# Side-chain changes in a minibinder against phosphohistidine phosphatase

The target was a phosphohistidine phosphatase from Gammaproteobacteria, or possibly one domain of it.

Target sequence: MKTLYLLRHAKSDWNDDQLTDADRPITKRGKRDCQLVAAELQRSGRRFKYVYCSTAKRAQETLKRFQGDSDVFDDAEIIHENAVYTFEAAKLLAWLKELPQSQDSAVVIGHNPALAELANYLYDGKLGHVGTCTFMELEINIEYWDQLRADSAKLTDIIRPKQFR

Starting binder: MVDLSKLTEKERIDYYSKETRKAKKLVKKAVKEYYKENGLEFNESAAEMYDDLLLDLGFESFIIKGQVSVEEAVDFALSAIF

Folding the sequences together gives this model.
């Protein structure tokens, strides 16, 4: 059994056209959404062991807000992973298949459309849209990460910030 | 249109970023014009709501992939609200 947690970074700021994509920060709304989702994860008693965070600034800031607003990552090994900085589900899936087999779970803090398309590829139902700062829990009946395949996951939880606004 | 398989990862990121900015500008402009034509107030809260709805629906990725036109995305966003 593997458990995959997907977190789309919080709402990012598009107002400064001079910033590279990598350097765009999160907005004030994004910071508040982080607080709401992080609080719910903490209230549910979640403690994560491995976190792979995109190297994009907006993902790094999302991680920092979750660390400041909750204890959910206090025991986690945090890995800043450039391979997670991708908009392509196929690249993200290929990288997931190479995760250490000793890890039974992973949190991925990444980007759309890669996250949404990956989640819809793995989950056998209809997920719909994946907004900013959406957390998804996928339970996958596999022994090894390289066994990830279409329709192999159950969506056991989804937390959207608009549920708490 | 653009063959993404011939681009480096950095070039793909830049392409997605540029197309997202273009799509956001066009959709926002069309929604603002709709509000104005119908006597609706397009304040900062309304603008954020539409922006979040369109991004949360993922229409920028559909537009980039040529699966949905900007016009179709605008029509969908307006019909989803009204």
């Amino acid at each position: 059994m593997k458990t995959l947690y997907l977190l789309r970074h919080a709402k990012s700021d598009w107002n400064d056209d001079q910033l590279t994509d990598a350097d765009r920060p999160i907005t004030k709304r994004g910071k508040r959404d982080c607080q709401l989702v992080a609080a719910e994860l903490q209230r549910s008693g979640r403690r994560f062991k491995y976190v792979y965070c995109s190297t994009a600034k907006r993902a790094q800031e999302t991680l920092k807000r979750f660390q400041g607003d909750s204890d959910v990552f206090d025991d986690a090994e945090i890995i800043h992973e450039n391979a997670v900085y991708t908009f392509e589900a196929a690249k993200l899936l290929a990288w997931l298949k190479e995760l250490p087999q000793s890890q039974d779970s992973a949190v991925v803090i990444g980007h759309n459309p890669a996250l949404a398309e990956l989640a819809n590829y793995l989950y056998d139902g209809k997920l719909g849209h994946v907004g900013t700062c959406t957390f998804m829990e996928l339970e996958i009946n596999i022994e090894y990460w390289d066994q990830l395949r279409a329709d192999s996951a159950k969506l056991t939880d989804i937390i959207r910030p608009k549920q708490f606004r | 249109m653009v063959d993404l398989s011939k681009l480096t990862e950095k070039e793909r990121i830049d392409y997605y970023s540029k197309e997202t900015r273009k799509a956001k500008k066009l959709v926002k402009k069309a929604v603002k014009e709709y509000y104005k034509e119908n006597g609706l107030e397009f304040n900062e809260s309304a603008a954020e709501m539409y922006d979040d709805l369109l991004l949360d629906l993922g229409f920028e990725s559909f537009i980039i992939k040529g699966q949905v036109s900007v016009e179709e995305a605008v029509d969908f966003a307006l019909s989803a609200i009204f």

Every structure and binding outcome described here was computed rather than measured.

## Helices 2 and 3 and their neighbors on helix 1

The first candidate combined the binder changes L57I and K65R. L57, on helix 2, had no lasting contact with the target, while K65, on helix 3, formed a salt bridge with target E117. Predicted binding under these changes was preserved, and the starting design remained the current lead. I57 only grazed target H129, and R65 kept the bridge, so the interface chemistry probably changed too little to matter.

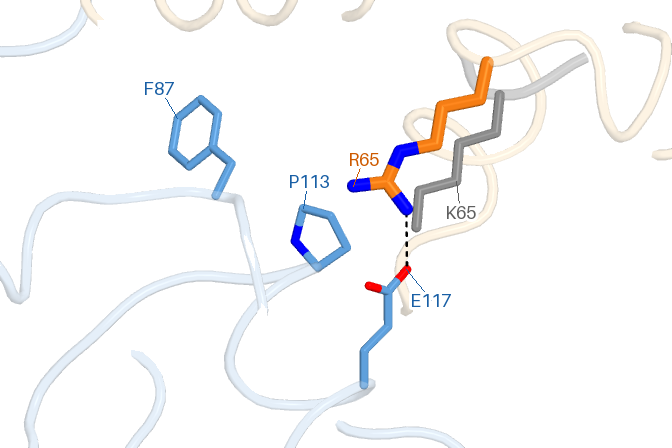
K65R beside target F87, P113 and E117, with the old side chain in gray, the new one in orange and target residues in blue. Here and below, any dashes link polar atoms that lie close in one sampled model; the text goes by what most predictions agree on, which may be fewer bonds.

The next candidate carried L53K and L55D on helix 2. L53 had no steady partner, and L55 only brushed target R8. The pair was predicted to be a large improvement and became the current lead. D55 formed a salt bridge with target K11 and a backbone hydrogen bond to target H129, while K53 found no partner. Helix 1 also adjusted, with binder K10 reaching target Y85 and binder Y16 leaving target F87. An acid beside the target's basic residues was the likeliest explanation, although neither change was tested alone.

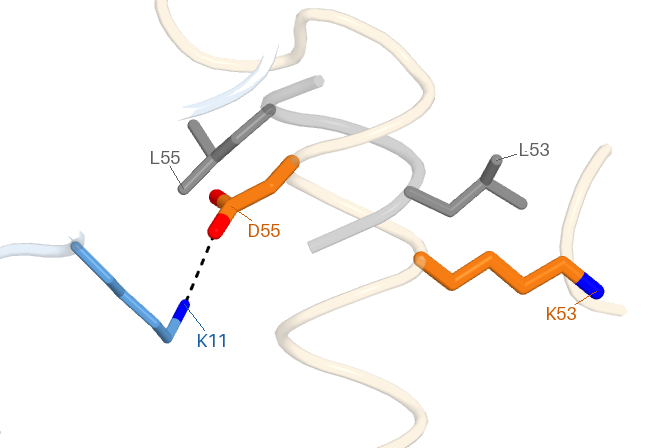
L55D and L53K, shown with target K11.

R12N and D55N followed. Binder R12, on helix 1, had paired with target E88 while lying near target K91, and D55 had paired with target K11. With both asparagines introduced, the modelled complex was weaker, and the lead was kept. N12 lost steady contact, and N55 retained only the backbone hydrogen bond to target H129. Neutral amides cannot form salt bridges, which probably explained the decline, though the share of each change was unknown.

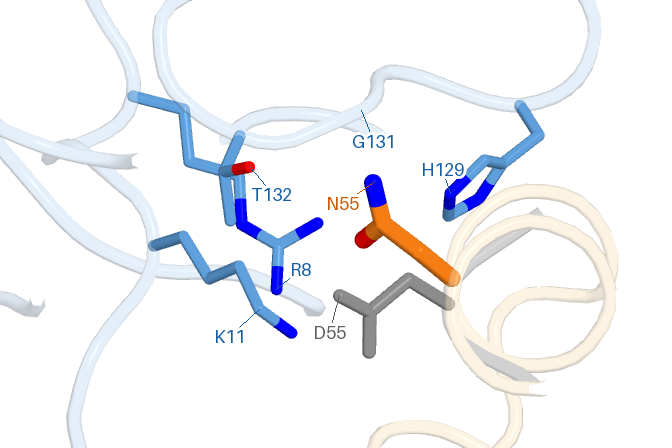
D55N among target R8, K11, H129, G131 and T132.

On helix 3, S61I replaced a serine that lightly touched target N112 and P113. The computed verdict was probable impairment, so serine stayed. I61 made no stable contact. New contacts appeared elsewhere, but binder E60 lost its salt bridge to target R8, and D55 lost its hydrogen bond to target H129. The larger side chain may have disturbed how the helices sat.

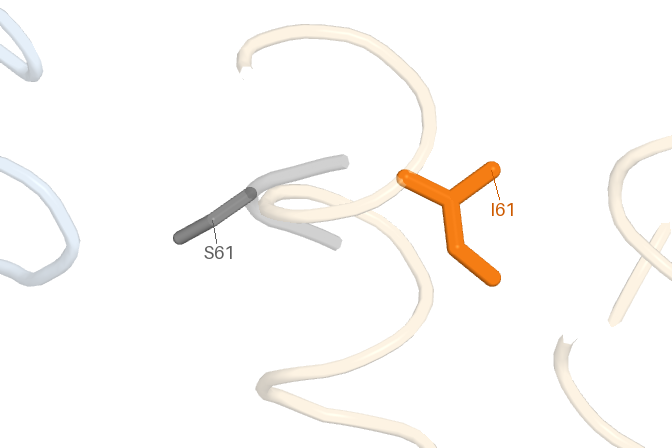
S61I, with the old binder laid onto the new pose and no target residue near enough to draw.

Another candidate paired S61L, at that same serine, with I13L on helix 1, where isoleucine rested against target D21, Y85 and F87. Introduced into the lead, these changes impaired predicted binding and were dropped. L13 kept the aromatic partners but lost D21, and L61 did not engage the target. Both candidates with a bulkier residue at binder position 61 had now fallen behind, suggesting a preference for a small one, although I13L could also have contributed.

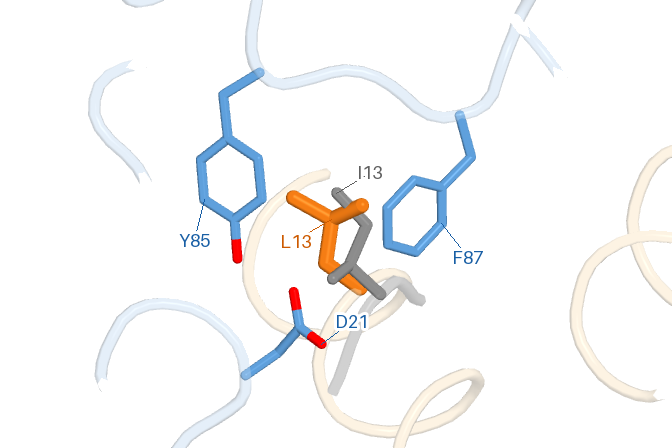
I13L next to target D21, Y85 and F87.

K65H changed the binder lysine that lay against target P113 and bridged to target E117. Binding under K65H was predicted to be preserved, and the lead stayed as it was. Histidine kept the proline contact without the salt bridge, which suggested that this charge pair contributed little.

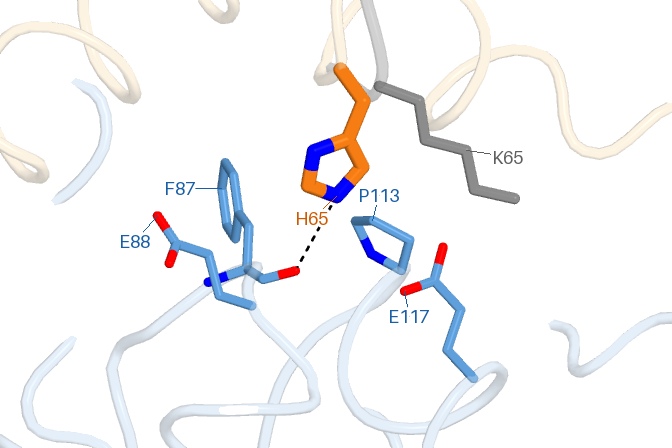
K65H with target F87, E88, P113 and E117.

## Helices 1 and 2 around target W14, D21 and K11

K24R altered a helix 1 lysine that leaned on target W14. The prediction made it a likely wash, and it was not carried forward. The arginine still met the tryptophan, though it also approached the positive charge of target K11. Either long side chain apparently served against the ring. Binder K10 lost its contact with target Y85 at no evident cost, so that contact seemed dispensable.

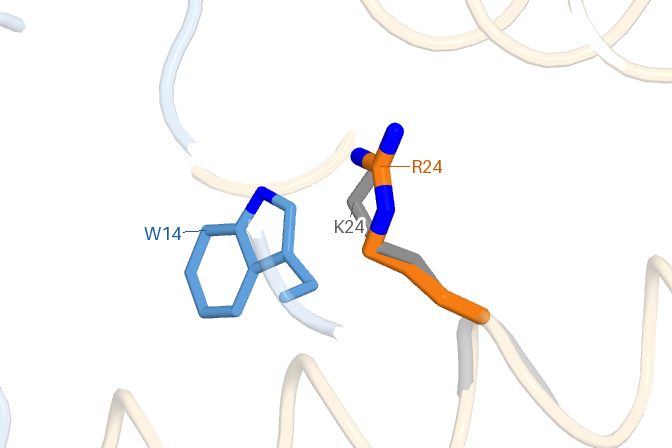
K24R against target W14.

S17R replaced a small helix 1 residue nestled against target D21. When it was introduced, the predicted complex was far weaker, and the candidate was set aside. The binder could no longer be placed reliably, so there were no new contacts to interpret. Arginine might seem a natural partner for aspartate, but there was plausibly too little room for it.

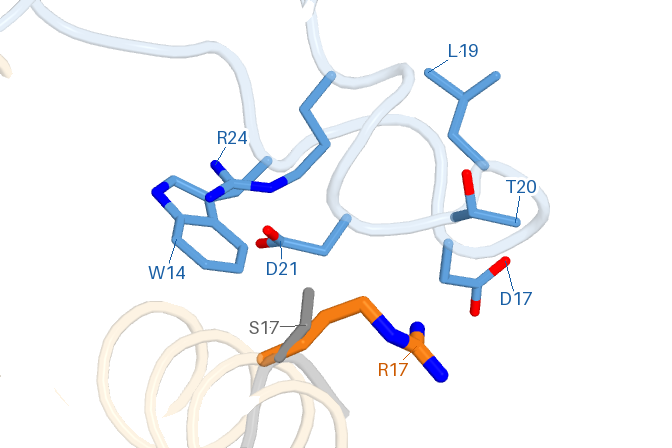
S17R amid target W14, D17, L19, T20, D21 and R24.

Y16H and D55W came together. In the current lead, Y16 had no consistent partner, while D55 engaged target K11 and H129. The modelled result was probable impairment, and neither change was kept. H16 reached target F87, but W55 held neither of the aspartate's contacts, and the bridge from binder E60 to target R8 disappeared. As with asparagine, losing the acid at position 55 was a plausible cause, perhaps compounded here by bulk.

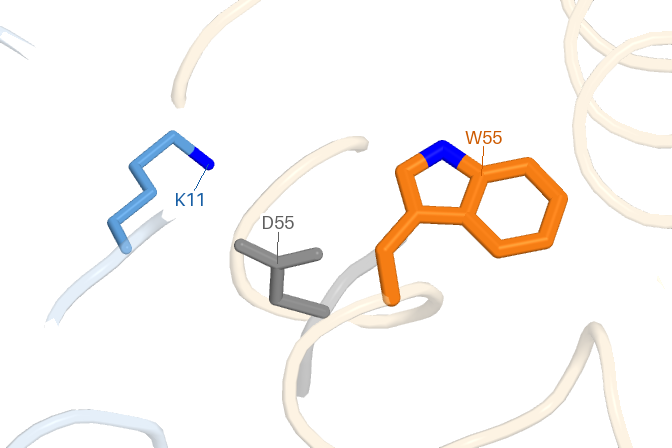
D55W near target K11.

The next candidate joined T20K with D56G. Binder T20 sat against target W14, and D56 skimmed target H129. In this binder, the changes severely impaired predicted binding, leaving the lead in place. K20 kept the tryptophan contact and hydrogen-bonded to the backbone of target N112, while the backbone of G56 bonded to that of target T132. However, the binder shifted, and helix 1 lost contacts with target D21, Y85 and T86. Lysine's length or glycine's tendency to loosen helices could have been responsible, and the new hydrogen bonds apparently did not compensate.

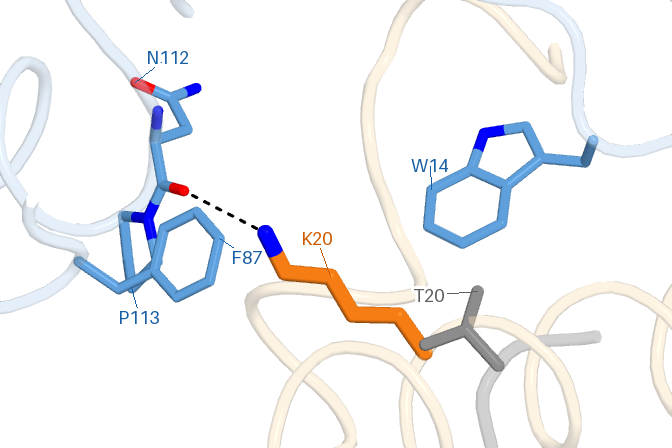
Binder change T20K with target W14, F87, N112 and P113.

## The basic residues R29, R8 and K11 of the target

D14W and E48Y exchanged two binder acids for aromatics. D14 had hydrogen-bonded to the backbone of target D21, and E48 had lain along target R29. Computed binding under the pair was greatly impaired, and both were discarded. The new tryptophan found no lasting partner, whereas Y48 stayed against R29 and added a backbone hydrogen bond to it. Added bulk or lost negative charge may have mattered, but the contacts did not account for so large a drop.

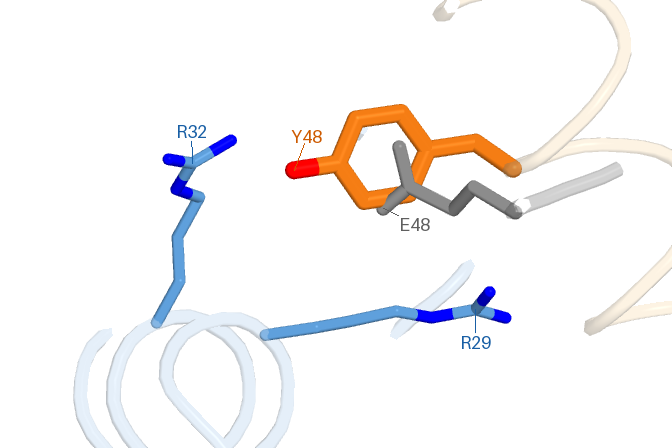
E48Y beside target R29 and R32.

D52G and G58N changed a helix 2 aspartate that bridged to target R29 and a loop glycine at the edge of target H129. The candidate was predicted to be a setback and was not adopted. G52 lost the bridge, and N58 made only glancing contact with target R8, N112 and H129. The cost may have lain partly in the binder's own fold, since glycine generally suits a turn better than a helix.

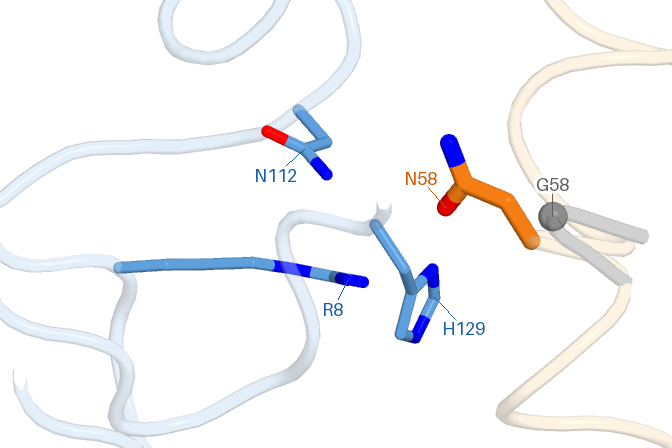
G58N near target R8, N112 and H129.

D55R, made alone, reversed the charge of the binder residue paired with target K11. With arginine there, the complex was expected to be weaker, so aspartate stayed. R55 placed a positive charge near K11 and lost the backbone hydrogen bond to target H129. This isolated change supported what asparagine and tryptophan had suggested, that the site preferred an acid.

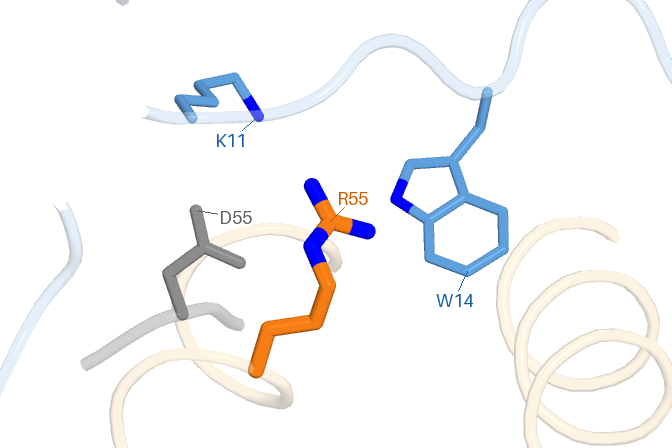
D55R with target K11 and W14.

## Along helix 1, from target W14 to K91

T20I returned to the binder threonine lying against target W14. The prediction indicated a probable improvement, and this candidate became the current lead. I20 kept the same partner, and binder Y16 regained target F87. Isoleucine is branched like threonine but has no hydroxyl, so it probably offered the indole ring a better nonpolar surface, without the charge and reach of lysine. The Y16 contact was a less convincing explanation, having also returned in candidates that fared worse.

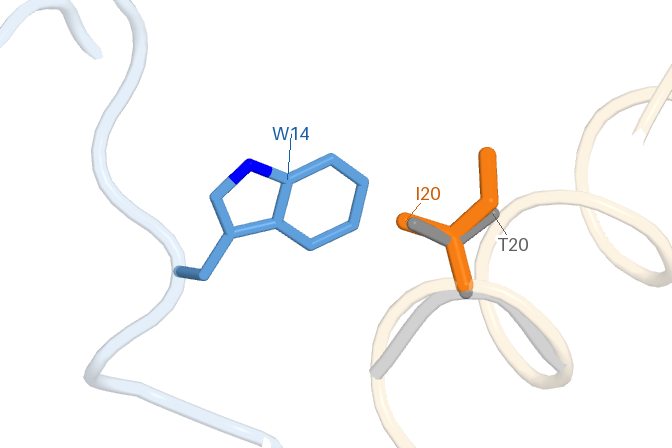
Binder change T20I against target W14.

E9A and D52R were then made on that lead. Binder E9 had hydrogen-bonded to target T86 and bridged to target K91 while sitting near the like-charged E88, and binder D52 had bridged to target R29. Together the changes had no appreciable effect on predicted binding, and the lead was retained. A9 scarcely reached K91, R52 lay against R29 despite the positive charges of that residue and target R165, and binder D14 lost its hydrogen bond. The contacts did not explain this tolerance. The lost interactions may have been worth little, or the changes may have offset each other.

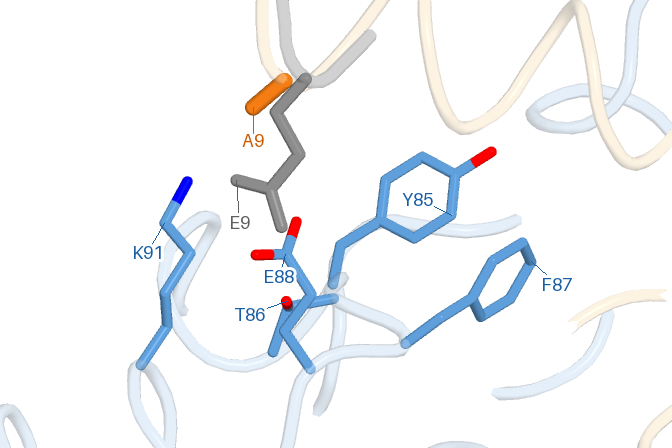
E9A with target Y85, T86, F87, E88 and K91.

## The whole interface

The best design carried L53K, L55D and T20I. It was predicted to bind far better than the start, with a confidently modelled interface.

Final binder: MVDLSKLTEKERIDYYSKEIRKAKKLVKKAVKEYYKENGLEFNESAAEMYDDKLDDLGFESFIIKGQVSVEEAVDFALSAIF

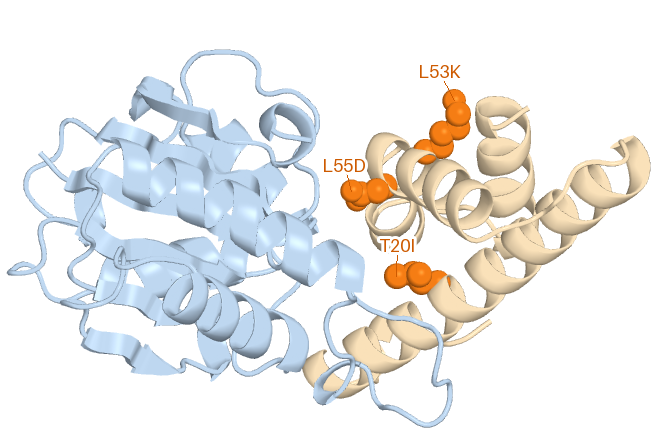
The final complex, with the target in pale blue, the binder in pale orange and the side chains from T20I, L53K and L55D as orange spheres.

The predictions favored a binder that covered the target's aromatic residues and brought acids to its basic ones. Target W14 was met by binder I20, where a branched nonpolar side chain did best, and by the long side chains of binder R21, K24 and E60. Binder I13, Y16 and I64 covered target F87. Binder D51, D55 and E60 faced target K11 and R8, with D55 pairing with R8 in the final model. Of these acids only D55 was varied, and every candidate that replaced it fell behind.

The predictions also favored small residues at binder positions 17 and 61. They argued against a positive charge at 55 and, less certainly because the changes came in pairs, against glycine within helix 2 or aromatics at 14 and 48. Binder positions 24 and 65 tolerated the alternatives tried, as did 9 and 52 when given alanine and arginine together, so not every modelled salt bridge needed to be kept.